# Nanobody swaps against a Deinococcus DUF3293 domain-containing protein

Target, possibly one domain of the protein: MTRRGPGPGPAPHRDPRHGDPLHGDPLRHAFLTTRYGTAAEPAWLSGRPGPGPGWAAGRWGIVTAWNPAGQQADSSSNAARQAELERRLRSLGRPFFPGHNGEGEWQEPTFIVRGLGPAELAGLGGDFGQAAVLHGSGTRAALLWLDGSQVTGAERRWLVSEPPQPA

Starting nanobody (VHH): EVQLVESGGGLVQTGDSLRLSCAASGSTFSFYFMAWFRQAPGKQRELVARVNIFGSPLYADFAKVRFTISRDTAKQTVYLQMSSLRPEDTAVYYCAVYYGGETYWGQGTQVTVSS

The predicted pose of the binder on its target:
Amino acid sequence: MTRRGPGPGPAPHRDPRHGDPLHGDPLRHAFLTTRYGTAAEPAWLSGRPGPGPGWAAGRWGIVTAWNPAGQQADSSSNAARQAELERRLRSLGRPFFPGHNGEGEWQEPTFIVRGLGPAELAGLGGDFGQAAVLHGSGTRAALLWLDGSQVTGAERRWLVSEPPQPA
Amino acid sequence: EVQLVESGGGLVQTGDSLRLSCAASGSTFSFYFMAWFRQAPGKQRELVARVNIFGSPLYADFAKVRFTISRDTAKQTVYLQMSSLRPEDTAVYYCAVYYGGETYWGQGTQVTVSS
């Protein structure tokens, strides 16, 4: 008899601007399908449970300062914001590590932070104009959609060390 | 299936400008990243520039001053404006998108810059 694991959360939040969600919802798709983590310990979101990366023990968060509020930003401006985020993380006194979303030439930098609750992480992401942050506990992850520091939706997935197979 | 069609290549002289275009289809939504790569004879394919859905570009060092990447999300099209072209820019230029953890490539458009 198969035991039912933790179910997915509520239906995904969609951006209602213009009464028409983003066609194909490309930002949502990118967040749900990108590689998270580090080169040494990559991870992906999955609808099915599986082994997770070592860095995902306890409560953790992934946040970046790149591309605030969906604004076009050059490399030096993004680098300055990332440095400011790093200073904020140091002042919080929580362990954090640099990471990347994506692979190869398609990477953007992140930080992986330990010990933050979801409201704290959302506040941090909102302060840097982020559309979403990824929060989790162990292998249980939630993509938190933000409007400022307010969480407007959540998509729950498993954080796993092996790339999900295509459907 | 994702399909990419490049255009705008050709034979030009040193100092000329060219604008490459690439139209993407086969997805029900826009791509987060669109990019141009190039491959000169005998060399590995290399990134020229990429642009994310917010319009934020990243350039290879050789491209930072002379090339501009941009996109038109409504047309699912990415452009590369190339200025002050040099013979070492001679290459096949490939449009690329990143989707579902994979890179998809166009067939390429030849750019030849004569002395």
């Amino acid at each position: 008899m198969t035991r039912r694991g933790p179910g997915p959360g509520p239906a995904p939040h969609r951006d209602p601007r213009h009464g028409d969600p983003l066609h194909g919802d490309p930002l949502r798709h990118a967040f749900l399908t990108t590689r998270y983590g580090t080169a040494a310990e990559p991870a992906w979101l999955s609808g099915r449970p599986g082994p997770g990366p070592g860095w995902a023990a306890g409560r953790w968060g992934i946040v970046t300062a790149w591309n605030p509020a969906g604004q076009q930003a050059d490399s030096s401006s993004n680098a300055a914001r990332q440095a400011e985020l790093e200073r904020r993380l140091r002042s919080l006194g929580r362990p954090f590590f640099p990471g990347h979303n994506g692979e190869g030439e398609w990477q953007e930098p992140t930080f992986i932070v330990r010990g933050l609750g979801p409201a704290e992480l959302a506040g941090l992401g909102g302060d840097f104009g982020q559309a979403a942050v990824l929060h989790g506990s162990g292998t249980r992850a939630a993509l938190l959609w933000l409007d400022g520091s307010q969480v407007t939706g959540a998509e729950r997935r498993w954080l796993v060390s092996e790339p999900p197979q295509p459907a | 299936e994702v399909q990419l069609v490049e255009s705008g290549g050709g034979l030009v002289q040193t100092g000329d400008s060219l604008r490459l275009s690439c139209a993407a289809s086969g997805s029900t939504f826009s791509f987060y990243f669109m990019a141009w790569f190039r491959q000169a004879p005998g060399k590995q394919r290399e990134l020229v520039a990429r642009v994310n859905i917010f319009g934020s570009p990243l350039y290879a060092d050789f491209a930072k001053v002379r090339f501009t990447i941009s996109r038109d999300t409504a047309k699912q099209t990415v452009y590369l404006q190339m200025s002050s072209l040099r013979p070492e820019d001679t290459a096949v230029y490939y449009c690329a998108v990143y989707y579902g953890g994979e890179t998809y490539w166009g067939q390429g458009t030849q750019v030849t810059v004569s002395s």

The site spanned the target's helical P26–A30 stretch, its N67–A73 loop, and the E103–E108 segment around W106. At the start, CDR1 met the helix and W106, CDR2 lay along the loop, and CDR3 and framework residues also gathered around W106.

All structures and outcomes were computed, not measured, and may be mistaken. Numbering is sequential along each chain, with no antibody scheme. Every swap was made in the binder, on the best design so far, called the parent sequence.

## 1. S30→G and F33→Y

In CDR1, S30 rested on target P26, and F33 on target W106 and E108. This mutant was a keeper, predicted to bind better, and became the parent sequence.

Y33 kept both contacts and added a hydrogen bond to target E108, while G30 only grazed target P26. Binder R50 gained contact with target W106, though binder Y32 lost target E108. A hydroxyl suits a carboxylate and may explain the gain, but neither swap was tested alone.

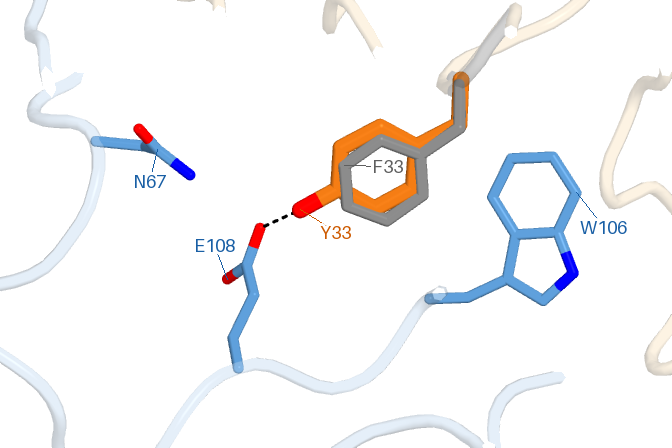
F33→Y by target N67, W106 and E108, with the old side chain gray, the new orange and target residues blue. Throughout, dashed lines are the polar contacts of just the one model drawn; the text goes by what most predictions agree on, which may be fewer bonds.

## 2. A35→K and L58→D

A35 in CDR1 sat against target W106, and L58 in CDR2 brushed target S75. Predicted affinity sank far below that of the parent sequence.

No reliable pose emerged. A long, charged lysine may not fit beside the tryptophan, though the aspartate could also be responsible.

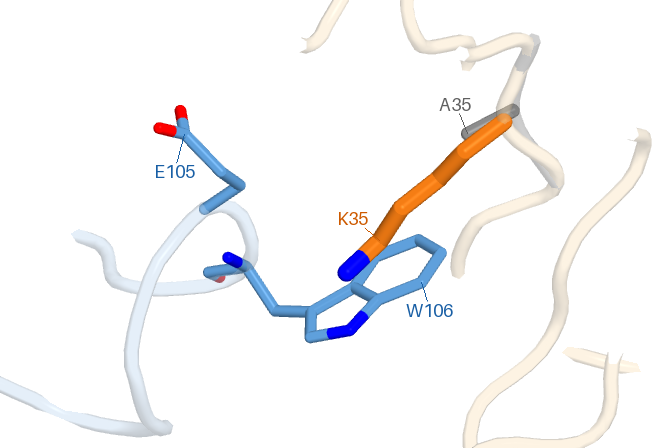
A35→K laid onto the earlier pose, by target E105 and W106.

## 3. Y32→P and G100→L

Y32 in CDR1 lay against target L27 and A30, while G100 in CDR3 grazed target H29 and T33. Modelled binding strength shrank sharply.

The binder could not be placed with confidence. Proline may have distorted CDR1, or leucine crowded the helix.

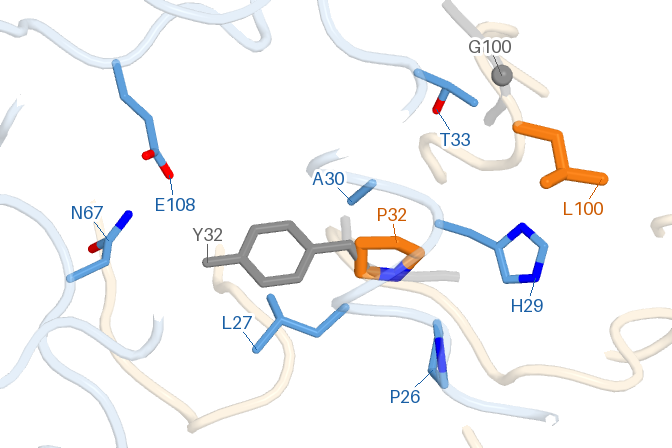
Y32→P and G100→L by target L27, H29, A30 and T33.

## 4. I53→L and Y98→R

I53 in CDR2 touched target P26, and Y98 in CDR3 touched target W106. Predicted to bind better, this mutant was kept as the new parent sequence.

Both contacts survived, and R98 added a salt bridge to target E103. Arginine can lie along an aromatic ring while its tip pairs with an acid, a plausible source of the gain, although L53 may have contributed.

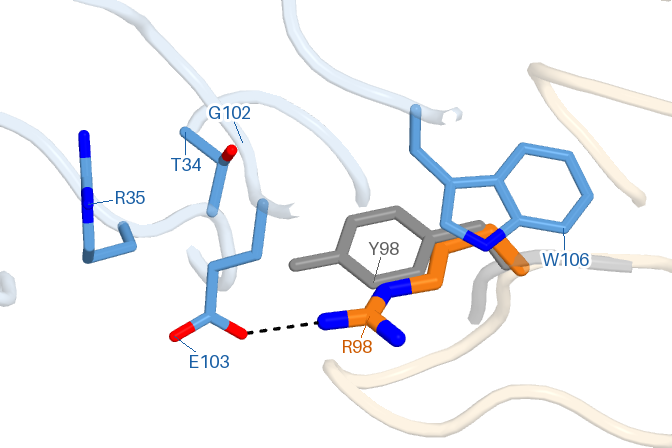
Y98→R by target E103 and W106.

## 5. F29→W and S56→N

F29 in CDR1 touched target G24 and H29, while S56 in CDR2 hydrogen-bonded to the backbone of target Q71 and A73. Predicted affinity fell below that of the parent sequence.

W29 traded target H29 for D25 and bonded to the target G24 backbone. N56 kept serine's bonds and added packing, but binder G55 lost its bond to target Q72. The extra bulk may have unsettled the fit.

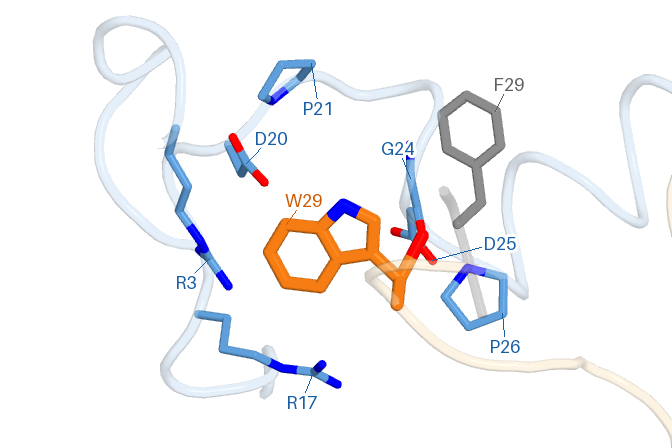
F29→W by target G24, D25 and P26.

## 6. F29→S and F54→L

F29 met target G24 and H29, and F54 in CDR2 covered target A69 and G70. Computed binding strength declined.

S29 also exchanged target H29 for D25, and L54 left the loop for target P10. Binder S56 lost its bond to target Q71. A flat ring probably covers the loop's small residues better than a branched chain.

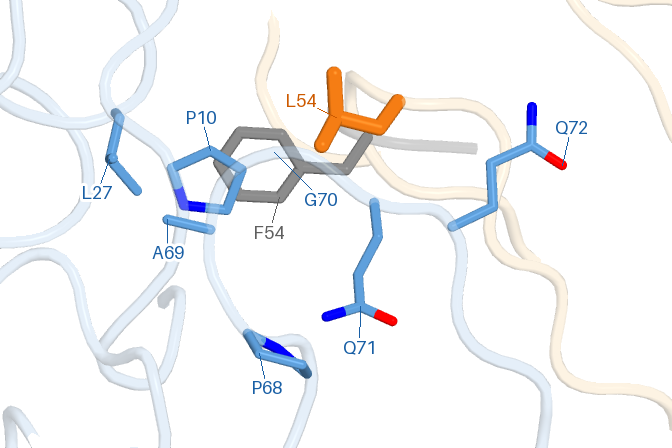
F54→L by target P10, A69 and G70.

## 7. R50→N and F54→I

R50 in CDR2 hydrogen-bonded to the backbone of target E105, W106 and Q107, while F54 covered target A69 and G70. This mutant was dropped, predicted to bind far worse.

The pose shifted, with N50 bonding to target Q72 and I54 touching target Q71. Binder F37 lost target W106. Asparagine is probably too short to replace arginine's bonds, though losing the ring may also have mattered.

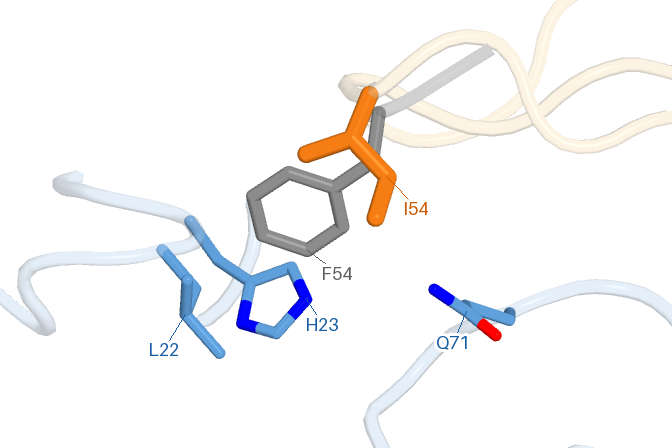
F54→I by target L22, H23 and Q71.

## 8. Y32→L and G100→R

Y32 leaned on target L27 and A30, and G100 skimmed target H29 and T33. Expected affinity dropped far below that of the parent sequence.

There was no dependable pose to interpret. Both positions faced the helix, where a lost ring or added bulk could have spoiled the fit.

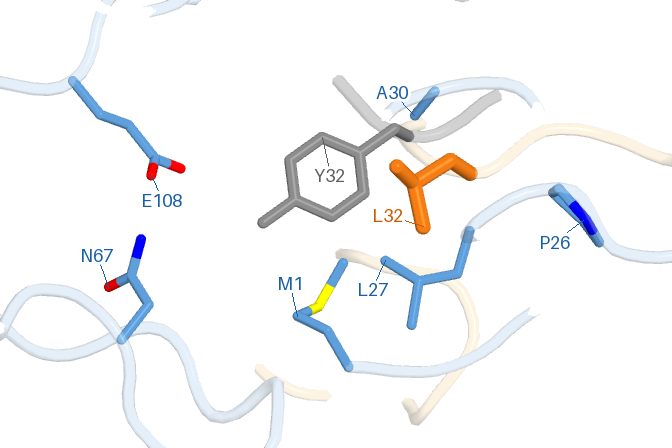
Y32→L by target P26, L27 and A30.

## 9. F31→V and G101→S

F31 in CDR1 only brushed target P26, as G101 in CDR3 did target T33. Predicted binding strength fell steeply.

Neither new residue held a steady contact. The binder shifted, its F29 losing target H29 and its F54 losing target G70. The original residues may help shape their loops, since their faint contacts do not explain so large a loss.

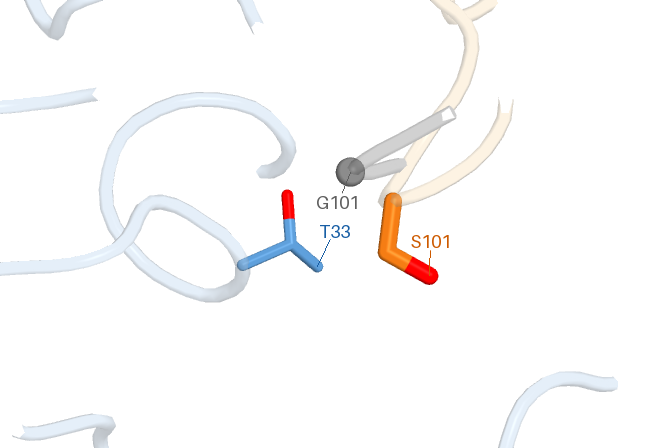
G101→S by target T33.

## 10. G30→E and R98→Y

G30 grazed target P26, while R98 paired with target E103 and lay on target W106. The mutant was discarded, with far worse predicted binding.

Its pose was uncertain. Tyrosine cannot form the salt bridge, but earlier designs bound in the models with Y98, so the glutamate may have added a penalty.

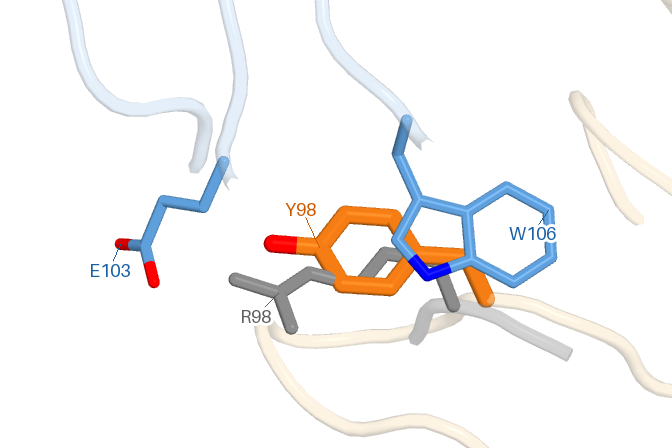
R98→Y by target E103 and W106.

## 11. F54→Y and P57→T

In CDR2, F54 covered target A69 and G70, and P57 lightly touched target Q72–S75. Predicted affinity rose, and this mutant became the parent sequence.

Y54 kept the ring's contacts, and T57 formed a backbone-to-backbone hydrogen bond with target A73. Binder Y33 and S56 gained contacts with target N67, while binder G55 lost its bond to target Q72. Replacing proline frees a backbone NH, which may have helped, but the two effects were not separated.

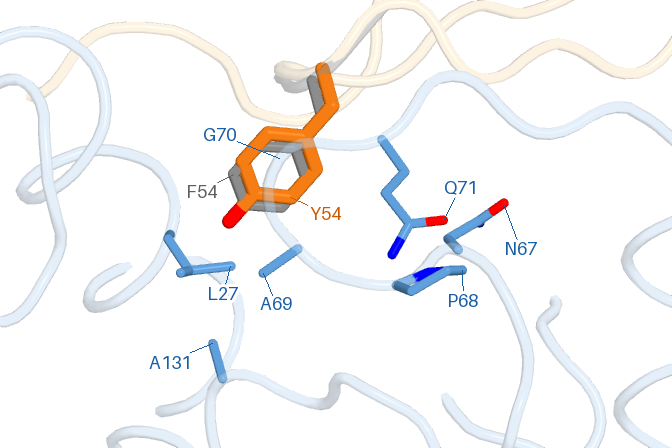
F54→Y by target N67, A69 and G70.

## 12. Y32→L and G100→R

This pair recurred on the new parent sequence, where Y32 touched target L27 and A30, and the G100 backbone bonded to target H29. Modelled binding strength again shrank greatly.

In a shifted pose, L32 kept only target L27, and R100 reached target L22. Binder L53 and Y99 lost target P26 and H29, respectively, suggesting a looser hold on the helix.

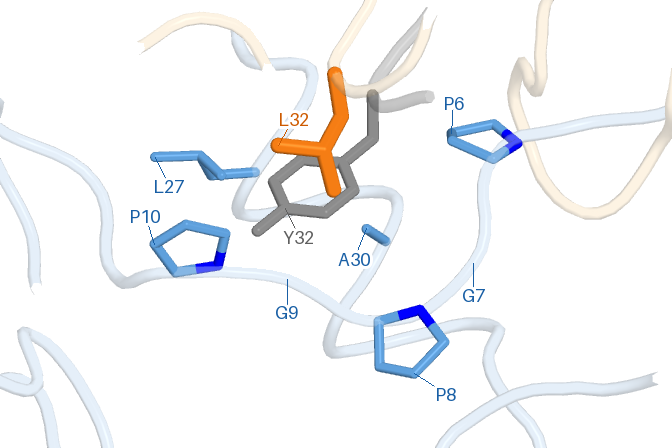
Y32→L by target L27 and A30.

## 13. Y54→W and Y104→G

Y54 rested on target A69 and G70, and Y104 in CDR3 skimmed target R3. The prediction showed no real gain or loss, and the parent sequence stayed.

W54 kept both contacts and added target L27 and P68, while G104 made no steady contact. Position 54 seemed to tolerate a larger ring, though opposing effects could have cancelled.

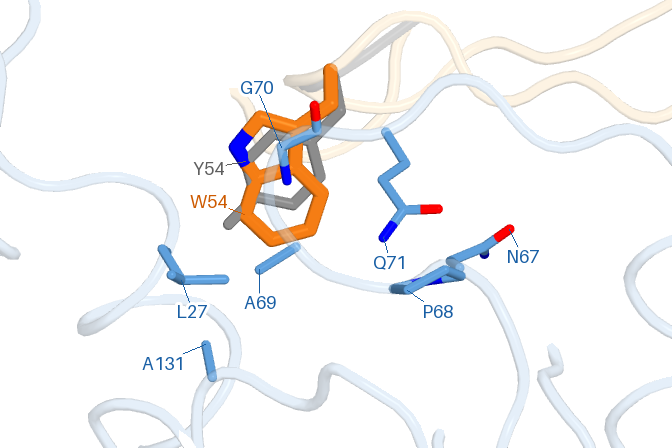
Y54→W by target L27, P68, A69 and G70.

## 14. Y32→L and R98→Y

Y32 touched target L27 and A30, and R98 engaged target E103 and W106. Computed affinity sank far below that of the parent sequence.

L32 kept both helix contacts, and Y98 kept target W106 but lost the salt bridge. That loss probably mattered, and leucine may fill the space less well than tyrosine despite touching the same residues.

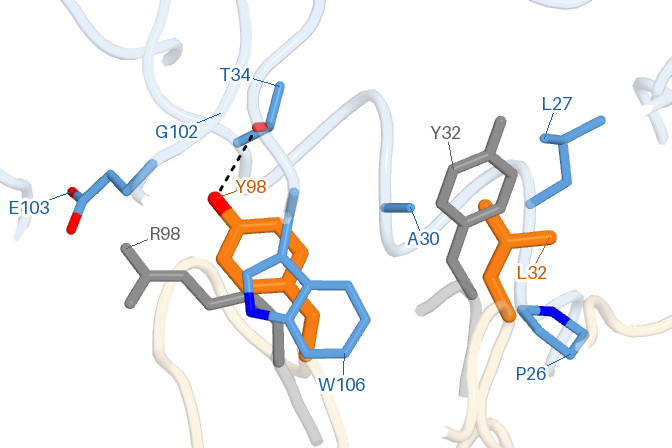
Y32→L and R98→Y by target L27, A30, E103 and W106.

## 15. A35→S and S56→N

A35 abutted target W106. S56 touched target N67 and bonded to the backbone of target Q71 and A73. Predicted binding strength dropped sharply.

No trustworthy pose resulted. N56 had accompanied a milder loss in mutant 5, hinting that even a small polar group at 35 is unwelcome, although the backgrounds differed.

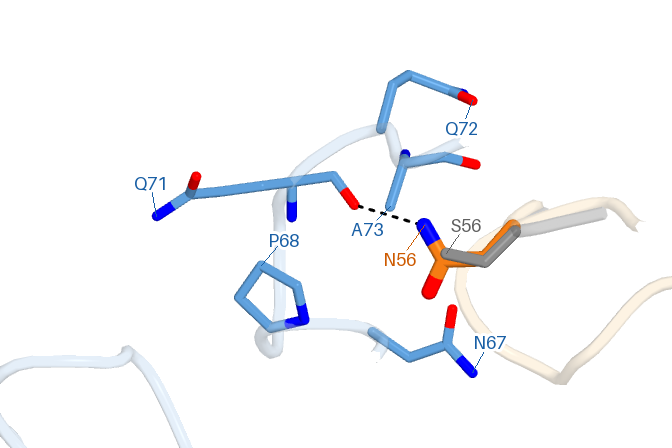
S56→N by target N67, Q71 and A73.

## 16. L53→I and R98→Y

L53 lay on target P26, and R98 met target E103 and W106. This return to the starting residues was dropped, predicted to bind worse.

I53 kept target P26 and added target H23, while Y98 retained only target W106. The missing salt bridge was the likeliest cause, consistent with mutant 4.

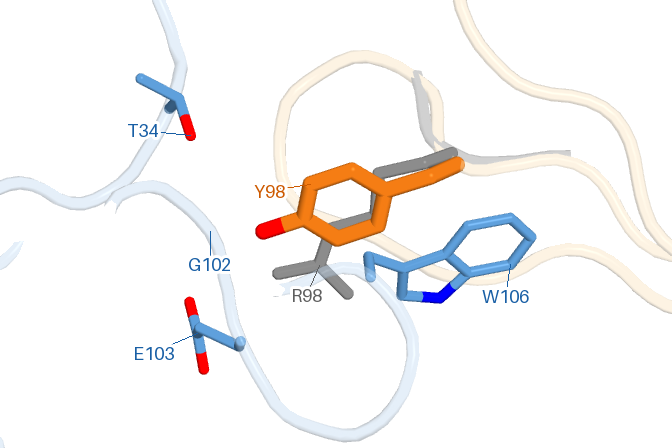
R98→Y by target E103 and W106.

## 17. Y33→P and R98→Q

Y33 bonded to target N67 and E108, R98 paired with target E103, and both touched target W106. Expected affinity fell far below that of the parent sequence.

The pose could not be settled. Proline removes both ring and hydroxyl, and glutamine lacks the charge, so either could have weakened the hold around the tryptophan.

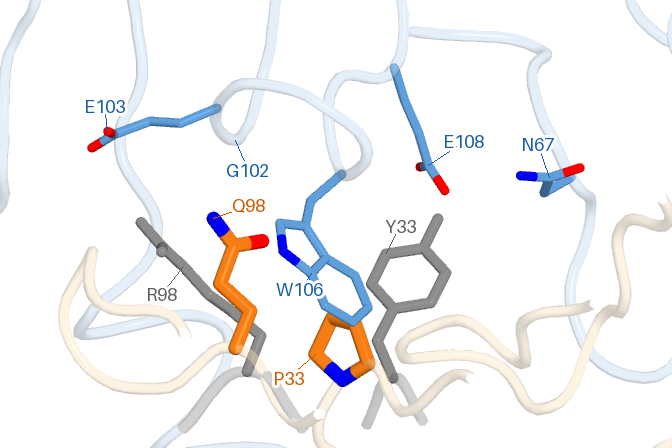
Y33→P and R98→Q by target N67, E103, W106 and E108.

## The final design and what the target favored

Mutant 11 was best overall, carrying S30→G, F33→Y, I53→L, F54→Y, P57→T and Y98→R. It was predicted to bind far better than the start, with a confidently modelled interface.

Final sequence: EVQLVESGGGLVQTGDSLRLSCAASGSTFGFYYMAWFRQAPGKQRELVARVNLYGSTLYADFAKVRFTISRDTAKQTVYLQMSSLRPEDTAVYYCAVRYGGETYWGQGTQVTVSS

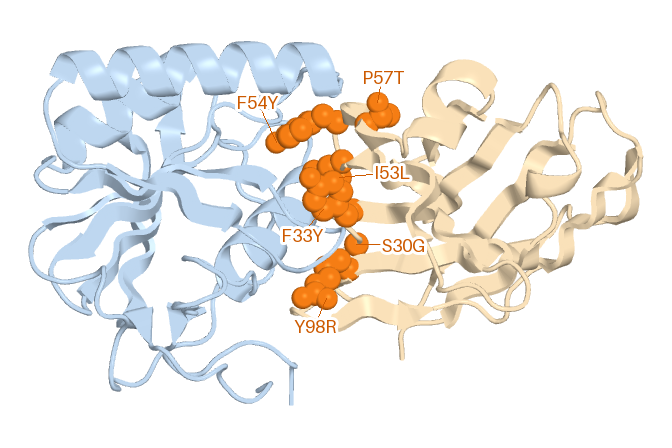
The final complex, with the target pale blue, the binder pale orange and changed side chains as orange spheres.

The predictions favored enclosing target W106 while satisfying its polar neighbors. In the binder, that meant tyrosine at 33 for target N67 and E108, arginine at 50 for the target backbone, arginine at 98 for target E103, and a small nonpolar residue at 35. Binder F37, A96 and T103 completed the enclosure.

Along the target helix, they favored binder F29, Y32, L53 and Y99, with glycine at 100. The target loop suited an aromatic ring at binder position 54, serine at 56 and a backbone free to hydrogen-bond at 57.

They argued against proline at binder positions 32 or 33, aliphatic replacements at 32 or 54, polar residues at 35, and losing either arginine. Even the lightly contacting 31 and 101 pair was costly to change. Because swaps always came in pairs, each single-position preference remains an inference.